Designing an antibody Fv against a Haemophilus influenzae YcgL domain protein

The starting design is an antibody Fv with no reliably predicted position on its target, the YcgL domain-containing protein CGSHiEE_04830 from Haemophilus influenzae. All structures here are predicted, and every outcome is computed from the modelled interface rather than measured.

Target sequence: MLCAIYKSKKKLGSYLYVANREDFSLVPSVLLEHFGKPELVMMFNLLGRKALYNVDCNEVLETIKRQGFYLQIAKQDDGLFNSLSEIK

Starting Fv: VH: EVQLVESGAEVKKPGSSVKVSCKASGDTFSNYATSWVRQAPGQGLEWMGGIIPSLGITNYAQKFQGRVTITADESTSTAYMELSSLRSEDTAVYYCARRQYERSSRGAKYYGMDVWGQGTTVTVSS VL: QSALTQPASVSGSLGQSVTISCTGSSSDIIFGGVVSWYQQHPGKAPNLMIYDTNRPSGVSNRFSGSKSGNTASLTISGLQAEDEADYYCSSWLFSPGDVFGGGTKLTVL

The two are predicted to dock like this:
């Protein structure tokens, strides 16, 4: 399964993963408001052999299947995004 | 204007299952989510799970995972909640509630649950 | 940890104002999501009073919502007898769905 990975200019070190490139329609609008304009970093195969830095690919896959996105939070600024992404 | 009408009260034995229906009538919006919320006697509100039929998304609270099944039939505007392996602690009023959501290039906006069913009393007794 | 904390009860006299608080167990949880307030009279279904800080159509302007830090507040001004009810805050995030506070019983004196 491919996902599209985006970075945040507003929240440096934060990344947003979606199932389809440029499809943010399942991402809560308040999250996008705080994340800012997403900038594409890469397309990534979650079922491939390669790993992501500090990210569990299985967790990302299951989260995208369940809610349509995955938010990777910058460690020094994990307040708002943490509560948006980690509840359940 | 939308109204949610739930199925009638039920008395069940422990170990059995119950299936509650929730029919939307009046004006209906295609972009809605239906939640199931229960309330035991003298207790607070407890979210059980929800469904967004147009997206094929179903979520369950961890406490009910494995015992609850939520489905919907868009052609009849009816949602269903089935709870299996009933215990006396499952005695409660079961509400369905609905919220609008909007999808756009700016993401999904979710509103509060502004339409509630009248509640279905389920009594589990031996 | 993720629970929403409300006082068990509050009271106020007719014509006065009361405020009901809703606090997350950590600073991150409540105010990343949308906080809503519900009123429930005995034997009735809950009724949406406040969504985020907005008042739905048909809800009296005596009801207002606010938030600051990890606390949301429902303020009811000009208390009337029919305001006597249970009040629940909730936070909605797409997953895991709603998290409800324990509820606050408002008594009008």
């Amino acid at each position: 399964m491919l996902c599209a990975i985006y970075k945040s200019k507003k929240k440096l070190g934060s990344y947003l993963y979606v199932a389809n490139r440029e499809d943010f329609s399942l991402v809560p609008s308040v999250l996008l408001e705080h994340f800012g304009k997403p900038e594409l970093v890469m397309m990534f195969n979650l079922l491939g052999r390669k790993a992501l830095y500090n990210v569990d690919c299985n967790e990302v896959l299951e989260t995208i299947k369940r809610q349509g996105f995955y938010l990777q939070i910058a460690k020094q600024d994990d307040g708002l995004f943490n509560s948006l992404s980690e509840i359940k | 204007e939308v109204q949610l009408v739930e199925s009638g009260a039920e008395v069940k034995k422990p170990g059995s299952s119950v299936k509650v229906s929730c029919k939307a009538s009046g004006d209906t919006f295609s972009n809605y989510a239906t939640s199931w919320v229960r309330q035991a006697p003298g207790q607070g509100l407890e979210w059980m799970g929800g469904i967004i039929p147009s997206l094929g998304i179903t979520n369950y609270a961890q406490k009910f995972q494995g015992r609850v099944t939520i489905t919907a039939d868009e052609s009849t505007s009816t949602a269903y909640m089935e709870l299996s392996s009933l215990r006396s602690e499952d005695t409660a009023v079961y509400y369905c509630a609905r919220r609008q959501y909007e999808r756009s290039s700016r993401g999904a906006k979710y509103y509060g649950m502004d339409v509630w069913g009248q509640g279905t009393t389920v009594t589990v007794s031996s | 940890q993720s629970a929403l904390t409300q006082p068990a009860s509050v009271s106020g006299s007719l014509g006065q104002s009361v405020t009901i608080s809703c606090t997350g167990s950590s600073s991150d949880i409540i105010f990343g999501g949308v906080v809503s307030w519900y009123q429930q009279h005995p034997g009735k279904a809950p009724n949406l009073m406040i969504y985020d800080t907005n008042r739905p159509s048909g809800v009296s302007n005596r009801f207002s919502g606010s938030k600051s830090g990890n606390t949301a507040s429902l303020t009811i001004s000009g208390l009337q007898a029919e305001d006597e009810a249970d009040y629940y805050c909730s936070s909605w995030l797409f997953s895991p769905g709603d998290v409800f506070g324990g509820g606050t019983k408002l008594t009008v004196l």

Numbering is sequential along each chain, and Fv residues are marked heavy or light. Each mutant is made from, and compared with, the best design so far, called the template.

1. Light I30L underperforms the starting design in silico. This CDR-L1 substitution keeps the size and hydrophobicity of the side chain but moves its branch point. Neither version docks reliably, so contacts cannot explain the drop, and Ile stays.

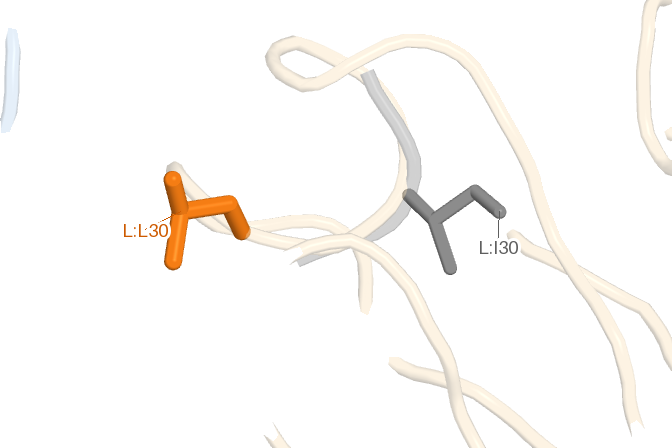
Light I30L, with the old side chain gray and the new one orange; target residues, blue in the close-ups, are too distant to be drawn here. These views use one predicted model apiece and draw its polar contacts as dashes; the text goes by what most predictions agree on, which may be fewer bonds.

2. Light G32Y performs on a par with the template and is not kept. It replaces a flexible CDR-L1 glycine with a large aromatic residue, yet the Fv still finds no definite place on the target.

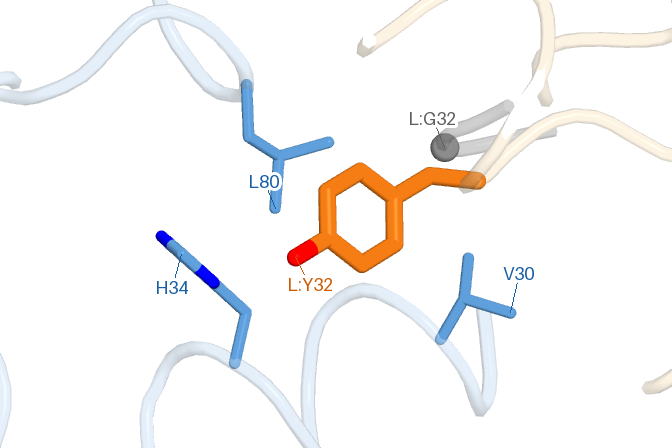
Light G32Y with target Val30, His34 and Leu80.

3. Light L93A makes no real difference in silico. Trimming this CDR-L3 leucine to a methyl group removes hydrophobic surface, but the docking is uncertain with either residue. The template keeps Leu.

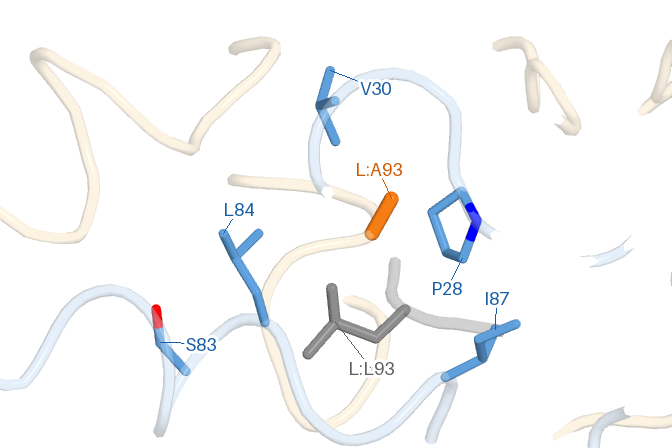
Light L93A with target Pro28, Val30, Ser83, Leu84 and Ile87.

4. With light I29S, the mutant roughly matches the template. A small hydroxyl side chain replaces a hydrophobic one in CDR-L1, the placement remains unresolved, and the starting design stays in use.

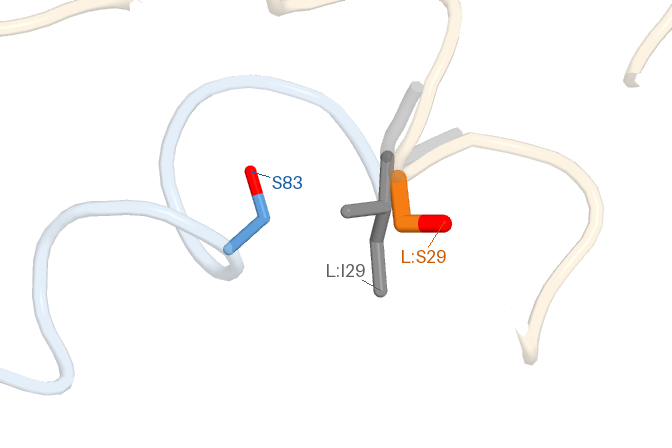
Light I29S with target Ser83.

5. Heavy A108I outperforms the template in silico. The previously unplaced Fv now has a defined pose, in which this CDR-H3 isoleucine rests against target Leu26, Val27 and Pro28 and forms main-chain hydrogen bonds with the backbone of target Val27 and Ser29. The larger aliphatic side chain probably suits this nonpolar stretch of loop and helps hold the backbones together. A108I is carried forward.

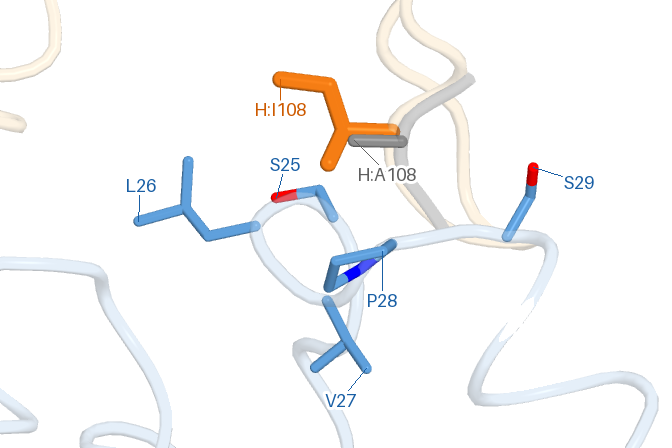
Heavy A108I with the target segment from Ser25 to Ser29.

6. Light D98M underperforms by a wide margin. The CDR-L3 aspartate has no consistent contact with the target, yet with methionine the pose becomes unreliable. Direct contacts do not explain this, though the carboxylate may support the Fv's own loop structure. Asp is retained.

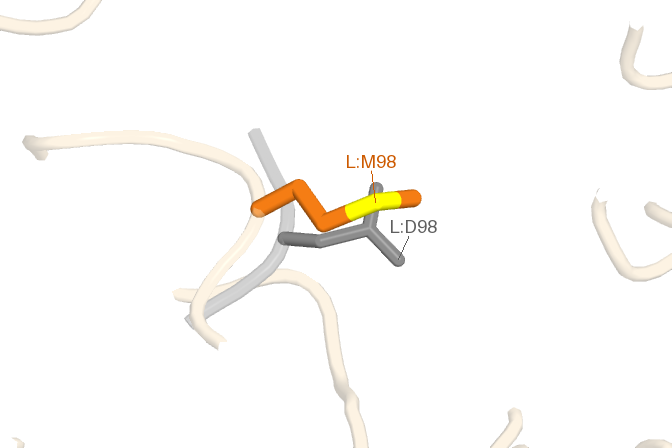
Light D98M, with no target residue near enough to show.

7. Light F94Y comes out level with the template. In CDR-L3, Phe lies against target Leu31, His34, Phe81 and Leu84. Tyr instead meets target Pro28, Ser83, Leu84, Ser85 and Ile87, and hydrogen bonds to the target backbone from Ser83 to Ile87. Light Asp28 and Leu93 also gain hydrogen bonds, while heavy Ile57 loses target Gln67. The added polar contacts bring no net benefit, so Phe stays.

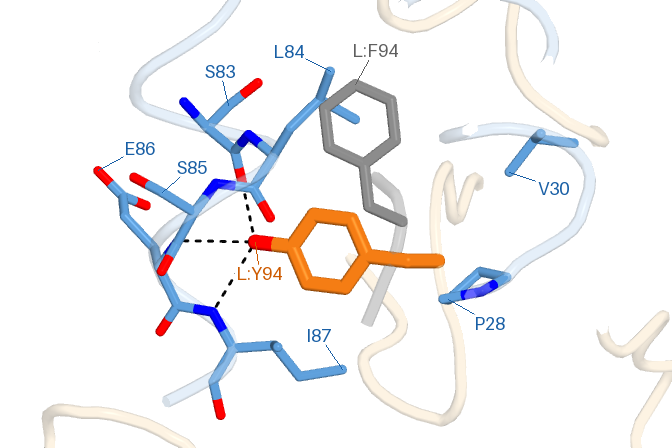
Light F94Y with target Pro28, Val30 and Ser83 through Ile87.

8. Heavy G107M severely underperforms in silico and is discarded. This CDR-H3 glycine lightly brushes target Phe24, Ser25, Val27, Ser29 and Leu32, whereas the methionine mutant has no dependable pose. The loop may pass too close to the target to fit a long side chain, or it may need backbone angles that favor glycine.

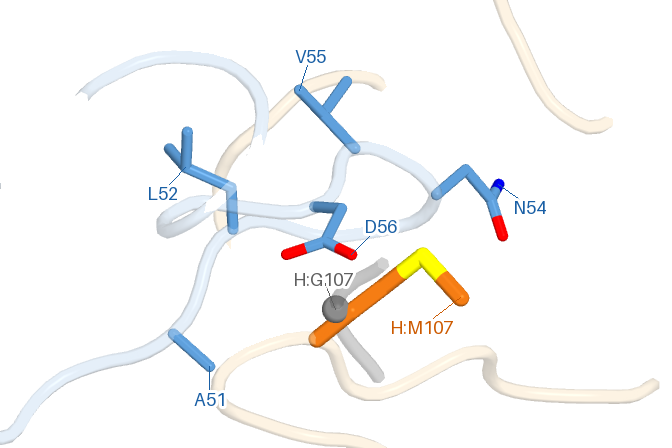
Heavy G107M with target Ala51, Leu52, Asn54, Val55 and Asp56.

9. Heavy T58Y outperforms the template by a large margin. The CDR-H2 threonine only grazes Arg66, on a target helix, while tyrosine packs against that arginine and hydrogen bonds to it through its own main chain, including a backbone-to-backbone bond. The broad ring plausibly gives the long arginine side chain a surface to rest on. Elsewhere, heavy Arg103 gains a hydrogen bond to the backbone of target Ser25, and light Phe94 reaches target Leu71. The template is now heavy T58Y/A108I.

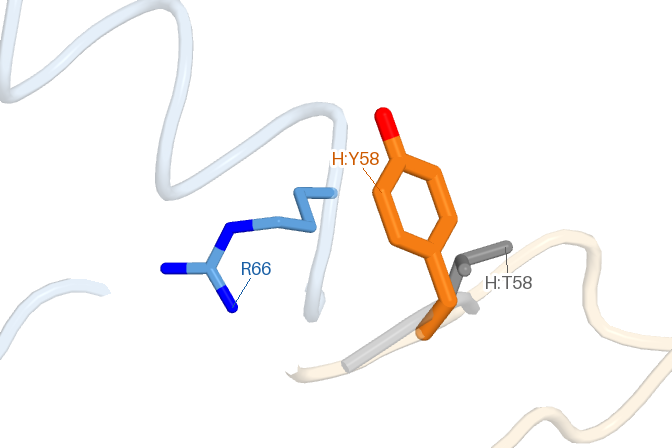
Heavy T58Y with target Arg66.

10. Light F94Y, made on this newer template, is neutral in silico. Tyr keeps the phenylalanine's contacts with target Leu31, His34 and Leu71 and adds target Phe81 and Ser85. The heavy chain picks up target Ile87 and Lys88, but heavy Arg103 loses its bond to the target Ser25 backbone. Extra contact with the target's C-terminal end again yields no net gain, and the substitution is not adopted.

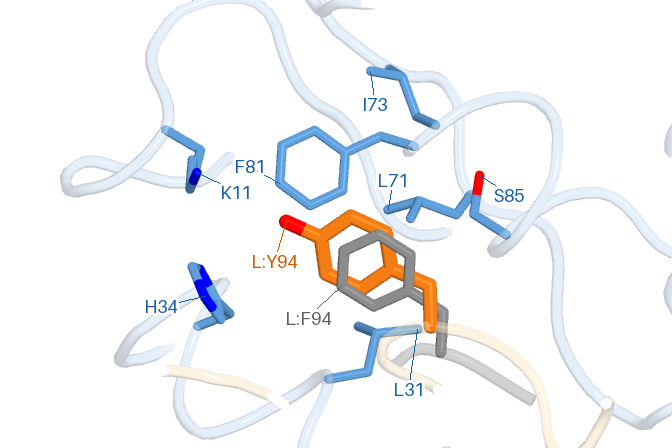
Light F94Y among target residues including Leu31, His34, Leu71, Phe81 and Ser85.

11. Heavy I108K underperforms sharply. Lysine preserves the main-chain bonds to target Val27 and Ser29, still touches target Leu26 and adds a hydrogen bond to its backbone. However, packing against target Val27 and Pro28 disappears, the pose moves, and light Asp28 ends up near the like-charged target Asp78. Backbone pairing alone seems insufficient without a branched, nonpolar side chain, so Ile remains.

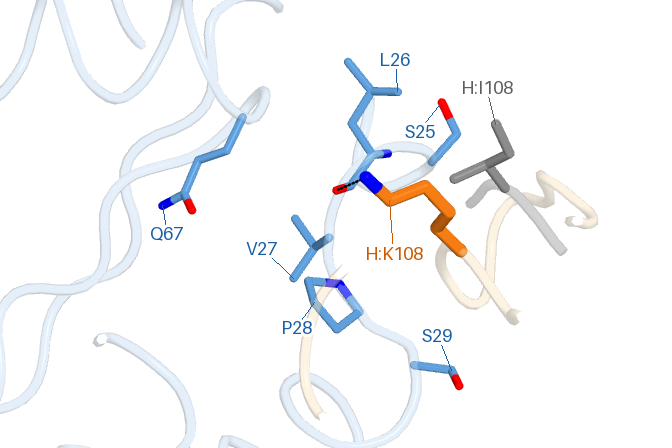
Heavy I108K with target Ser25 through Ser29 and Gln67.

12. With heavy G107L, the mutant falls far below the template. Glycine's glancing contacts with target Phe24, Ser25, Val27 and Leu32 give way to an uncertain placement, as happens with methionine. This strengthens the inference that bulk is unwelcome here, and Gly is kept.

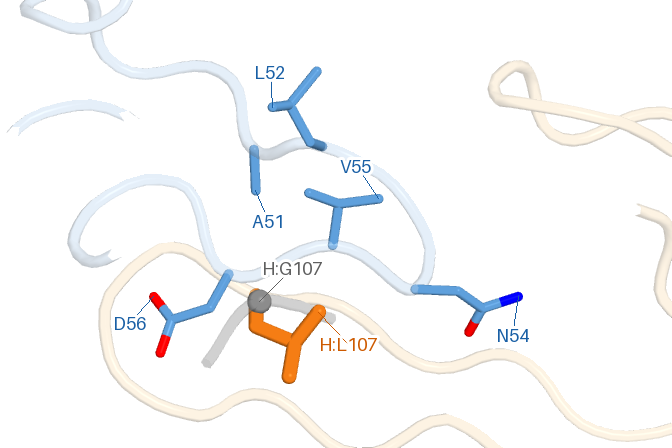
Heavy G107L with target Ala51, Leu52, Asn54, Val55 and Asp56.

13. Heavy Y58D underperforms in silico. Aspartate forms a salt bridge with target Arg66 and a backbone hydrogen bond to target Lys88, but gives up tyrosine's packing and main-chain bonds with the arginine. Neighboring heavy Asn59 loses its hydrogen bond to target Arg66 too. An opposite charge apparently cannot replace that close fit, and Tyr stays.

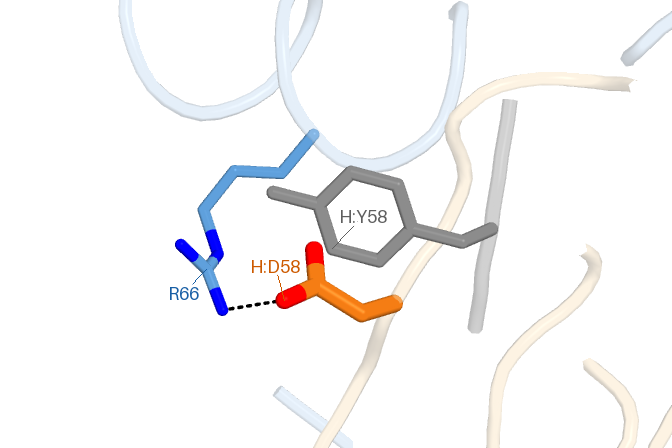
Heavy Y58D with target Arg66.

14. Heavy I108P greatly underperforms and is dropped. Where isoleucine packs and pairs along target Leu26 to Ser29, proline leaves the Fv without a credible pose. Proline has no amide hydrogen to donate and restricts the main chain, either of which could disrupt the backbone pairing.

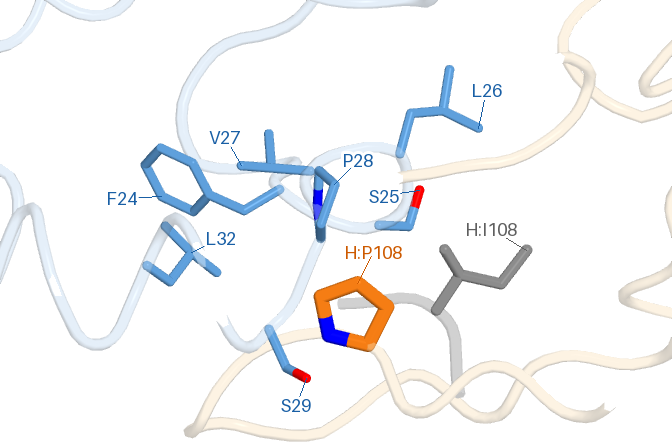
Heavy I108P with target Phe24 through Ser29 and Leu32.

15. Light V34I underperforms the template. The CDR-L1 valine sits against target Val30, but isoleucine, although larger, holds no stable target contact. Heavy Leu55 and light Ala3 gain packing, while light Phe94 loses target Leu71 and light Asp28 approaches target Asp78. The extra carbon may nudge the light chain into a poorer position. Val is retained.

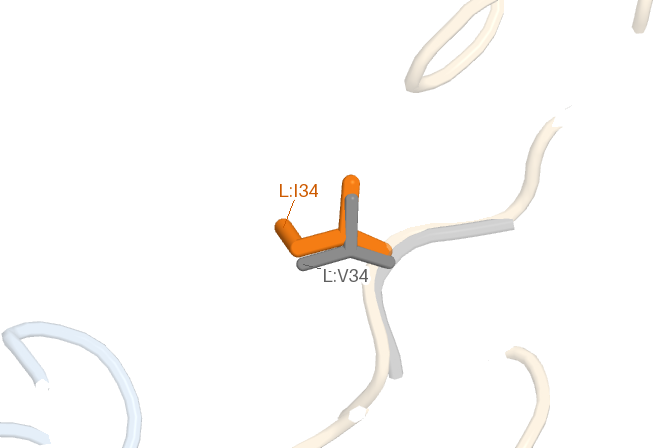
Light V34I, with no target residue within drawing range.

16. Light F94S ends about even with the template and is not carried forward. Serine gives up the ring's contacts with target Leu31, His34 and Leu71 and merely skims target Ser83 and Glu86. The Fv repositions, with the heavy chain gaining contacts at target Leu26, Ile87 and Lys88 and losing others at target Ser25 and Pro28. These changes may offset one another, and the aromatic ring appears dispensable.

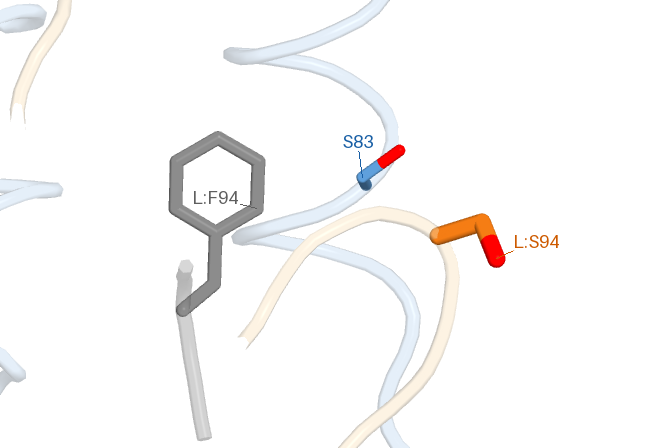
Light F94S with target Ser83.

17. Heavy S105F outperforms the template in silico. The CDR-H3 serine makes only marginal contact with target Phe24, and phenylalanine is similarly loose against target Asp23, Phe24 and Ser25. Such faint contacts do not account for the gain, although the ring might influence the shape of CDR-H3. S105F joins the template.

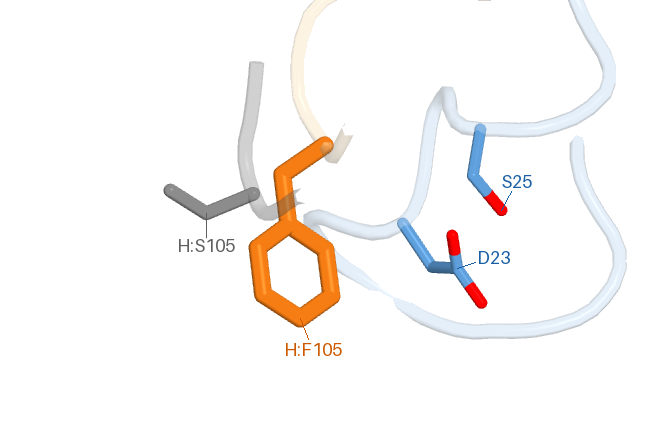
Heavy S105F with target Asp23 and Ser25.

18. Heavy I57V underperforms, so the template is unchanged. In CDR-H2, isoleucine spans target Leu26, Arg66 and Gln67, while the shorter valine loses the arginine. New contacts from heavy Gln62 to target Lys88 and from light Leu93 to target Ile87 do not compensate, suggesting that isoleucine's extra reach matters.

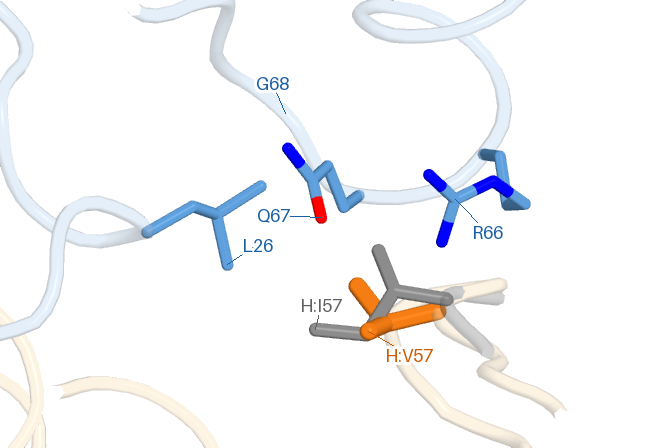
Heavy I57V with target Leu26, Arg66, Gln67 and Gly68.

The best design overall is heavy T58Y/S105F/A108I with the original light chain. It far outperforms the starting Fv in silico, and its interface is predicted with moderate confidence.

Final Fv: VH: EVQLVESGAEVKKPGSSVKVSCKASGDTFSNYATSWVRQAPGQGLEWMGGIIPSLGIYNYAQKFQGRVTITADESTSTAYMELSSLRSEDTAVYYCARRQYERSFRGIKYYGMDVWGQGTTVTVSS VL: QSALTQPASVSGSLGQSVTISCTGSSSDIIFGGVVSWYQQHPGKAPNLMIYDTNRPSGVSNRFSGSKSGNTASLTISGLQAEDEADYYCSSWLFSPGDVFGGGTKLTVL

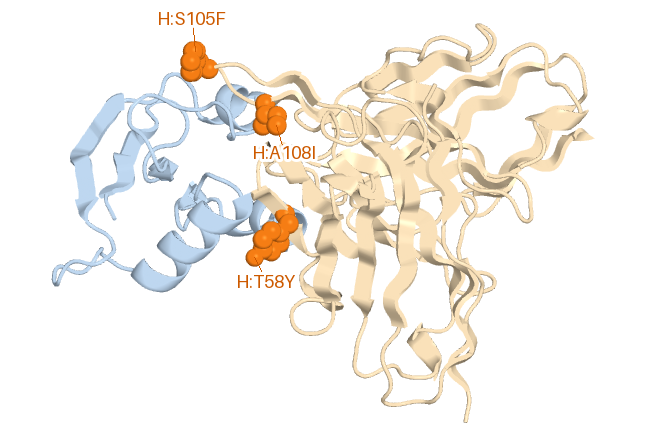
The whole final complex, with the target pale blue, the Fv pale orange and the side chains of heavy T58Y/S105F/A108I as orange spheres.

The predictions favor a binder whose heavy chain grips both the target segment from Phe24 to Ser29 and the target helix at Arg66 and Gln67. In CDR-H3, that means a branched, nonpolar Ile108 that can also pair its backbone, a compact Gly107 that bonds to the main chain of target Phe24, and Phe rather than Ser at 105, for unclear reasons. In CDR-H2, it means an aromatic Tyr58 against target Arg66 and an Ile57 long enough to bridge both patches. Heavy Leu55, Asn59 and Arg103 also contact these patches but are never varied.

On the light chain, the predictions favor keeping Val34, Asp98 and, on the evidence of the starting design, Ile30, while position 94 accepts Phe, Tyr or Ser. They argue against bulk at heavy 107, Lys or Pro at heavy 108, shortening heavy 57, and trading the ring at heavy 58 for a salt bridge. Added contacts with the target's C-terminal tail never accompany an improvement in predicted binding.